Interviewer: The target is a bacterial ParB/Sulfiredoxin domain-containing protein: MNMPLEEVLKLETRLPLHLVEISPGLEEDIRQNGIREPIEIRIREDGSMIVWDGLHRLSIAKKIGLEYVPVILVPMY

The starting nanobody is: EVQLVESGGGLVQPGGSLRLSCAASGRTFGIIYMAWYRQAPGKGRELVAGIFVAGITDYADSVKGRFTISRDNAKNTLYLQMNSLRPEDTAVYYCVATLLKRDASVFVLNVNEGYWGQGTLVTVSS

Predicted complex (target, then binder):
């Protein structure tokens, strides 16, 4: 599913986003082809969410100004 | 086993404001997403705005900047603040809630499998 980038950026992340280095190769791929592997968000029974995987892709989305990002929601037991 | 009751609809002039409420009751644990849908006469239901319990919101393009969705987690109540109303906003507004299934390996948002309220009529007319 697609979620607004500005809303996804408010979520807790597994690692601080500012510590994620942006690869120029990945950035160029995303500029040309979009994000092909969805951002993995883990969701708990209480509805709370954490970005589990895709922090490099998320950092690039922020840098290049995408409006929406593809996400996958995976239940966390 | 979840009941949703909408309120706050009515007749309003163009440029006016209304605030809709949706109270959820019953077995509300596990609700992870709530939304407002609307249906104008002769048309299908369309998304107006949605909110995840985690606070992620999304809006239909036609209402961005005019409508604000919000949720009171303690009261299990969903709100829609509607400003700068237009005649094309005339519709029955429905509240929907979807729950996280325990055994799902991936959550897929499907409002057709959610719980729906009875709707509240909003009429925008001179």
């Amino acid at each position: 599913m697609n979620m607004p980038l500005e809303e996804v950026l408010k979520l807790e992340t597994r690692l601080p986003l500012h510590l994620v280095e942006i690869s120029p190769g990945l950035e160029e791929d995303i500029r040309q082809n979009g994000i092909r592997e969805p951002i993995e968000i883990r969701i708990r029974e209480d509805g709370s969410m954490i970005v589990w995987d895709g922090l490099h892709r998320l950092s690039i989305a922020k840098k290049i100004g995408l409006e929406y990002v593809p996400v996958i929601l995976v239940p966390m037991y | 086993e979840v009941q949703l009751v909408e309120s706050g609809g009515g007749l309003v002039q163009p440029g006016g404001s209304l605030r809709l409420s949706c109270a959820a009751s019953g077995r509300t644990f596990g609700i992870i997403y709530m939304a407002w849908y609307r249906q104008a006469p002769g048309k299908g239901r369309e998304l107006v705005a949605g909110i995840f319990v985690a606070g992620i919101t999304d809006y239909a393009d036609s209402v961005k900047g005019r409508f604000t969705i919000s949720r009171d987690n303690a009261k299990n109540t969903l709100y829609l603040q509607m400003n700068s109303l237009r005649p094309e906003d005339t519709a029955v507004y429905y509240c929907v809630a979807t729950l996280l299934k325990r055994d799902a390996s991936v959550f897929v948002l499907n409002v057709n499998e959610g719980y729906w309220g009875q709707g509240t009529l909003v009429t925008v007319s001179s």

Designer: All structures and outcomes here are computed predictions, untested by experiment.

Interviewer: Numbering sequentially along each chain, the first mutation is L100V, in the binder's CDR3. What happens?

Designer: It scores far below the starting design. Leucine rests against target P75, and with valine no reliable complex is predicted. The shorter side chain may not reach far enough, so leucine stays.

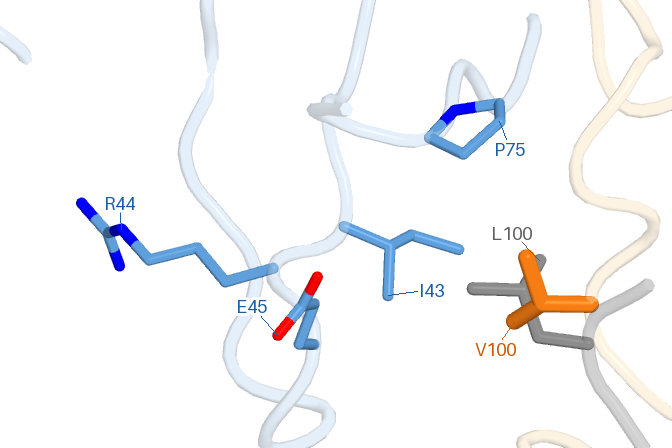
L100V near target I43, R44, E45 and P75, with the old side chain gray, the new one orange and target residues blue. The close-ups each come from a single predicted structure, whose polar contacts are dashed; the text counts only contacts that most of the models share.

Interviewer: What about I56P, in CDR2?

Designer: Predicted affinity increases, making this the working design. Isoleucine touches target M3, E7 and L11, and proline keeps M3 and L11. Binder A54 gains contact with target S48, while binder R102 loses a backbone hydrogen bond to target Y77. Proline may stiffen the loop in a useful shape.

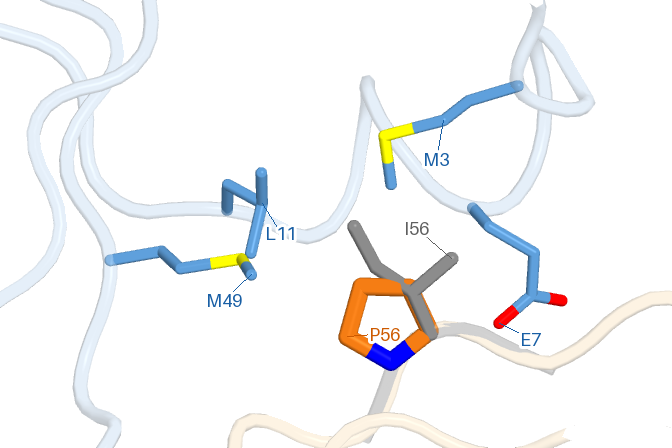
I56P beside target M3, E7, L11 and M49.

Interviewer: And P56E/V106I, across CDR2 and CDR3?

Designer: The pair underperforms badly in silico, with no dependable placement. Glutamate puts a charge by the target's nonpolar M3 and L11, and isoleucine adds bulk where valine meets target I72. Either could be responsible.

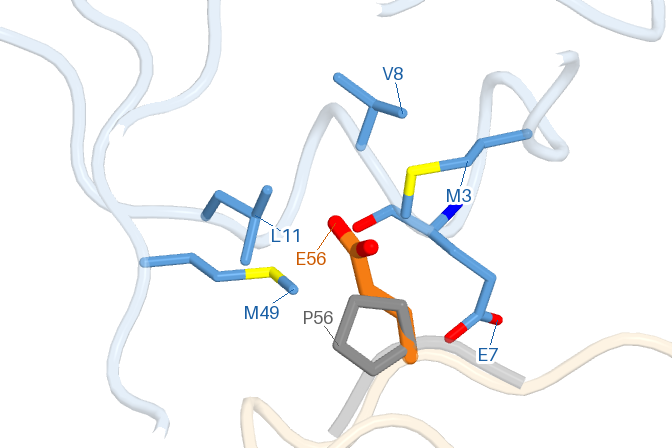
P56E laid onto the earlier design's pose, near target M3, E7, L11 and M49.

Interviewer: How does P56K/Y59V, both in CDR2, fare?

Designer: It scores far below the working design, and its docking is uncertain. Lysine may suit proline's nonpolar patch poorly. Binder Y59 only grazes target Y68, but replacing it could matter too.

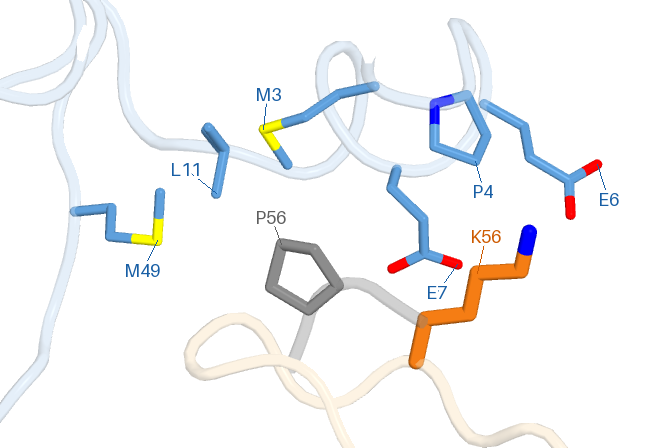
P56K near target M3, E7, L11 and M49.

Interviewer: What does F52I do in that loop?

Designer: Predicted affinity drops sharply, and no clear binding mode remains. Phenylalanine lies against target M1, M3, M49 and L73, a hydrophobic cluster that the smaller isoleucine probably cannot span.

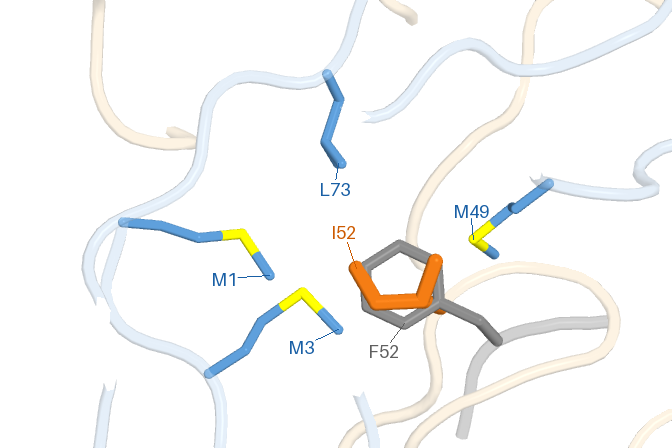
F52I among target M1, M3, M49 and L73.

Interviewer: What comes of P56Y/V106D?

Designer: It is predicted to weaken binding greatly, leaving no trustworthy complex. Tyrosine may crowd target M3 and L11, while aspartate brings a charge to target I72. Their effects cannot be separated.

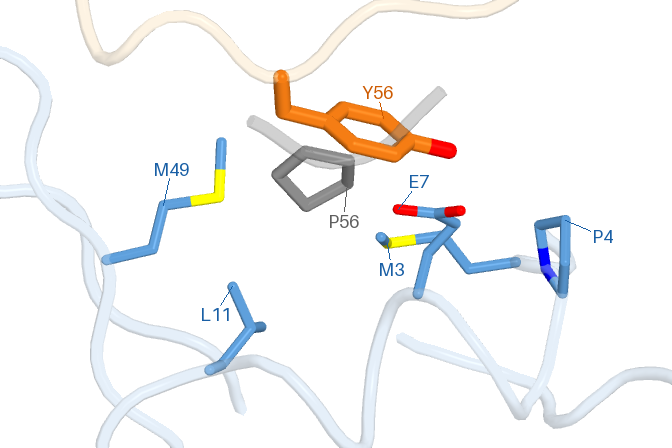
P56Y near target M3, E7, L11 and M49.

Interviewer: And A104V, in CDR3?

Designer: It outperforms the working design in silico and is kept. Either residue only brushes target P75, but elsewhere binder K64 gains a salt bridge to target E67. Target Y77 also gains contact with binder L100 and a backbone hydrogen bond with binder K101. Valine may act indirectly, through loop shape.

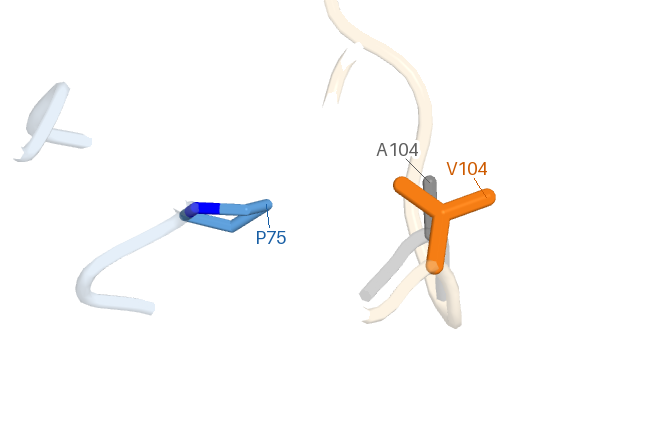
A104V beside target P75.

Interviewer: What about the same swap in CDR2, A54V?

Designer: Modelled affinity decreases steeply, with no convincing fit. Alanine nestles against target S48 and M49, where there may be no room for a branched side chain.

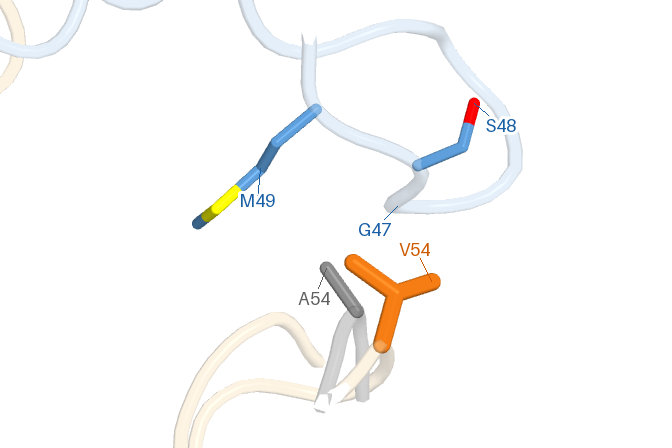
A54V beside target G47, S48 and M49.

Interviewer: How does F52L compare?

Designer: It scores far below the working design and cannot be placed reliably. Like isoleucine, leucine is hydrophobic, so the target's methionines and L73 seem to need more, probably the broad aromatic ring.

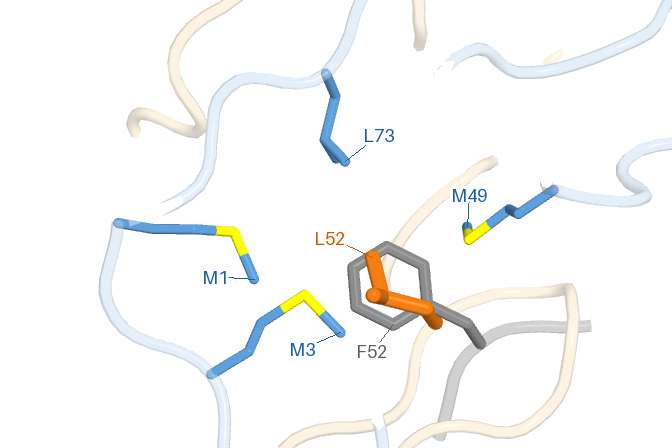
F52L among target M1, M3, M49 and L73.

Interviewer: The next round is R102E/F107M, in CDR3. What happens?

Designer: It underperforms heavily in silico, with no settled arrangement. Arginine forms a salt bridge with target E45, which glutamate would be expected to repel. Phenylalanine leans on target L73, and their backbones share a hydrogen bond. Methionine might disturb that, so neither mutation takes sole blame.

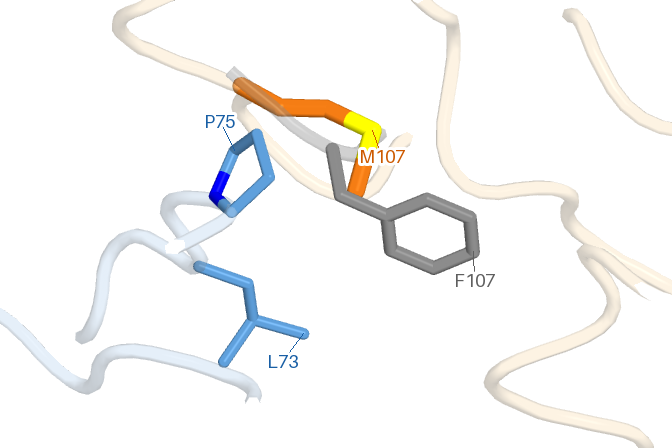
F107M beside target L73 and P75.

Interviewer: And P56A/F107R?

Designer: Predicted affinity falls a long way, and the complex becomes uncertain. Alanine gives up proline's rigidity beside target M3 and L11, and arginine brings a charge to target L73. Both are plausible costs.

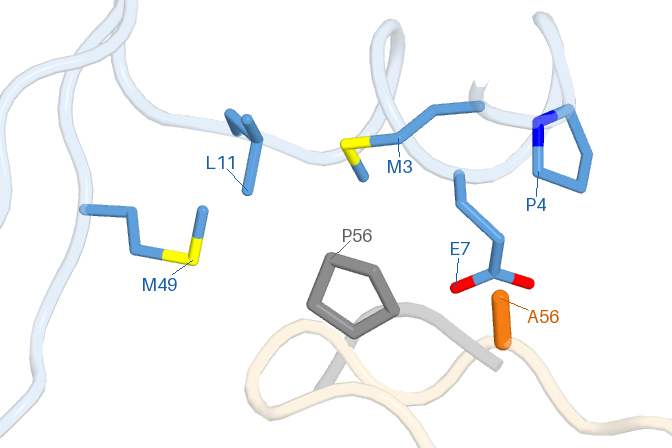
P56A near target M3, E7, L11 and M49.

Interviewer: What does F107I/N110D do in CDR3?

Designer: It is predicted to strengthen binding, and both mutations carry forward. Isoleucine keeps the contact and backbone hydrogen bond with target L73 while adding target I43 and P75. Binder P56 also reaches target M49. Position 110 makes no lasting contact before or after, so isoleucine is the more visible explanation, though it isn't isolated.

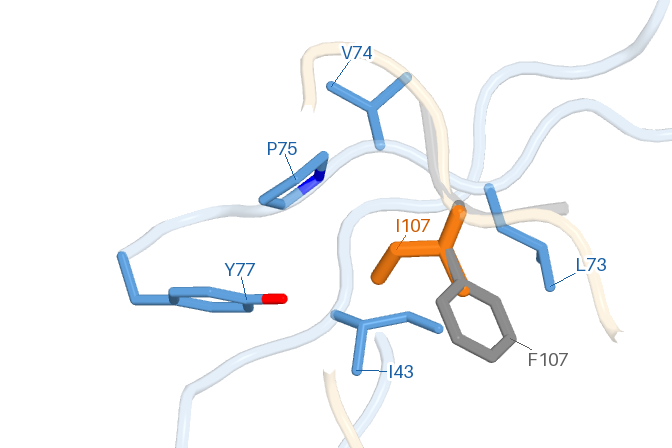
F107I among target I43, L73, V74, P75 and Y77.

Interviewer: What about going back with V104A?

Designer: It scores below the working design, so valine stays. Both residues skim target P75, and binder I32, V53 and L100 actually gain contacts with target I43, G47 and P75, respectively. The contacts don't explain the decline.

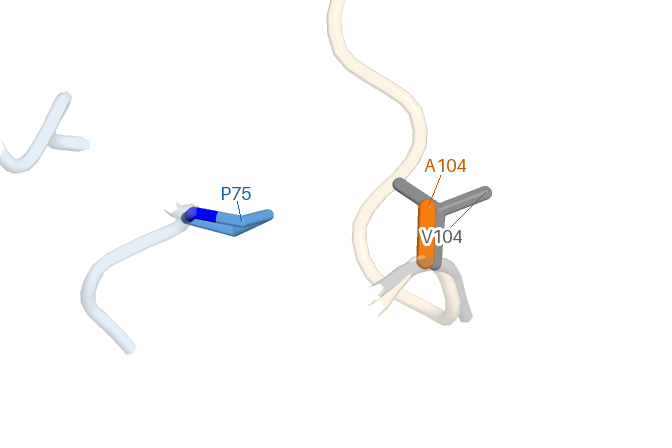
V104A beside target P75.

Interviewer: How does V106R fare?

Designer: Predicted affinity decreases, and valine is retained. Arginine still meets target I72, and binder I32 gains target I43, but binder L100 loses target E45. A compact nonpolar side chain may suit I72 better.

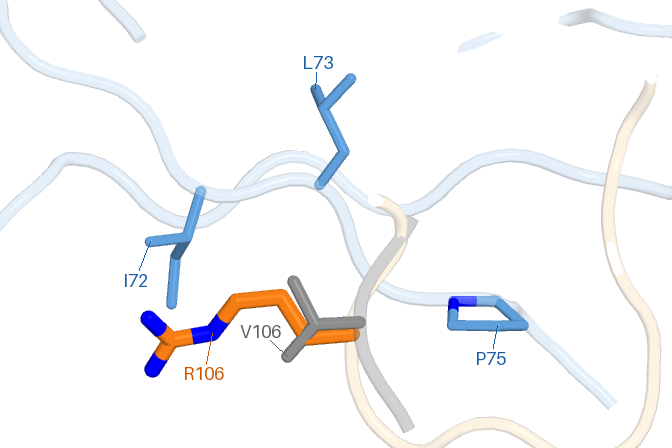
V106R near target I72, L73 and P75.

Interviewer: And V53K/S105R, across CDR2 and CDR3?

Designer: The pair scores above the working design and replaces it. Valine hardly reaches target D46, whereas lysine lies along it and hydrogen-bonds to its backbone. Position 105 stays at the fringe of target V74 and P75, and binder L109 gains target L73. Positive charge may suit the acidic loop around D46, but either mutation could contribute.

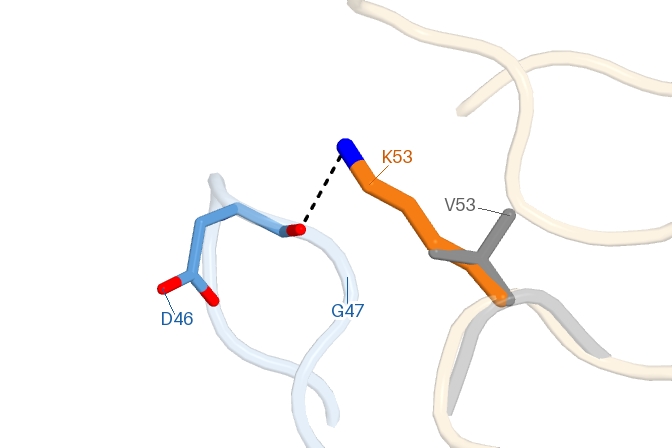
V53K beside target D46 and G47.

Interviewer: What does V104A do in this background?

Designer: It again underperforms in silico and is dropped. Contact with target P75 remains marginal, while target E45 loses binder L100 and gains binder F29. That fits an indirect role for valine without establishing one.

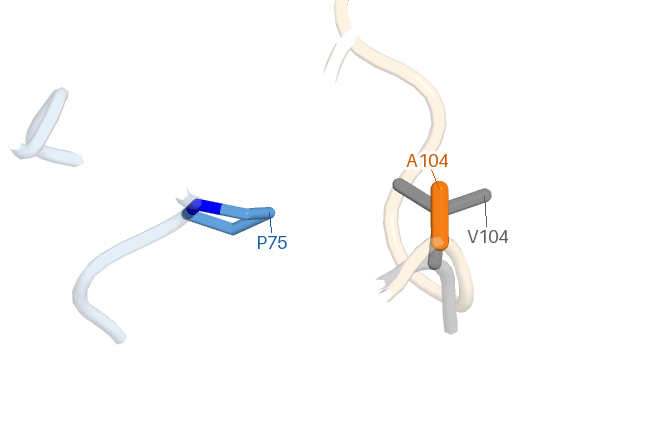
V104A next to target P75.

Interviewer: What about G30S, in CDR1?

Designer: Predicted affinity is essentially unchanged, so glycine stays. Neither residue holds a steady contact with the target.

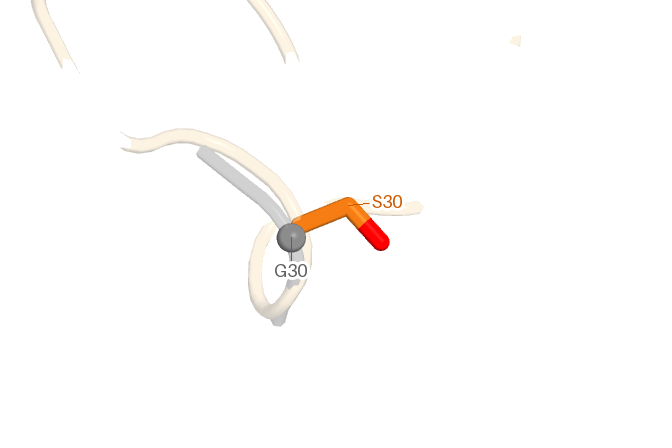
G30S, with no target residue close enough to draw.

Interviewer: Which design comes out best overall?

Designer: The one carrying V53K/I56P/A104V/S105R/F107I/N110D, which scores far above the start and has a confidently predicted interface: EVQLVESGGGLVQPGGSLRLSCAASGRTFGIIYMAWYRQAPGKGRELVAGIFKAGPTDYADSVKGRFTISRDNAKNTLYLQMNSLRPEDTAVYYCVATLLKRDVRVIVLDVNEGYWGQGTLVTVSS

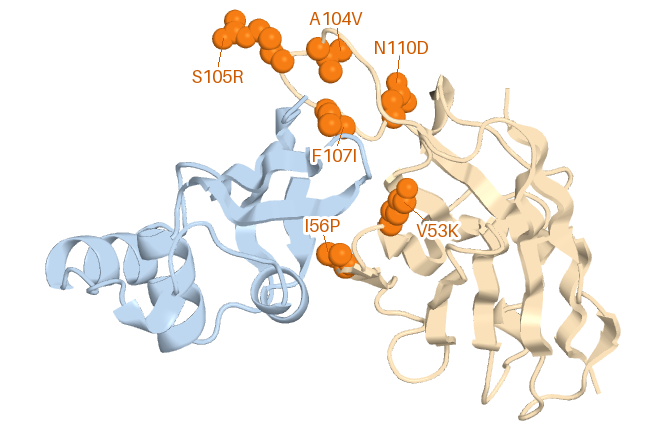
The final complex, with the target pale blue, the binder pale orange and side chains that differ from the start as orange spheres.

Interviewer: So what does this target want from a binder?

Designer: The predictions favor a hydrophobic center built from CDR2 and CDR3. In CDR2, that means aromatic F52 against target M1, M3, M49 and L73, small A54 by target S48 and M49, and rigid P56 by target M3, L11 and M49. In CDR3, it means nonpolar V106 on target I72, I107 pairing backbones with target L73, and L109 on target M1 and L73. Leucine is preferred at 100, now against target E45 and Y77, and valine at 104 despite its minimal contact.

Polar contacts surround that center. Binder K53 and R102 meet the target's acidic D46 and E45, binder D58 and K64 hydrogen-bond to target Y68, and backbone hydrogen bonds link binder T57 and K101 to target E7 and Y77.

The predictions disfavor aliphatic replacements for binder F52, extra bulk at 54, shorter side chains at 100 or 104, and arginine at 106. Replacing P56, reversing the charge at 102 or adding one at 107 also looks risky, though that evidence comes only from paired mutations.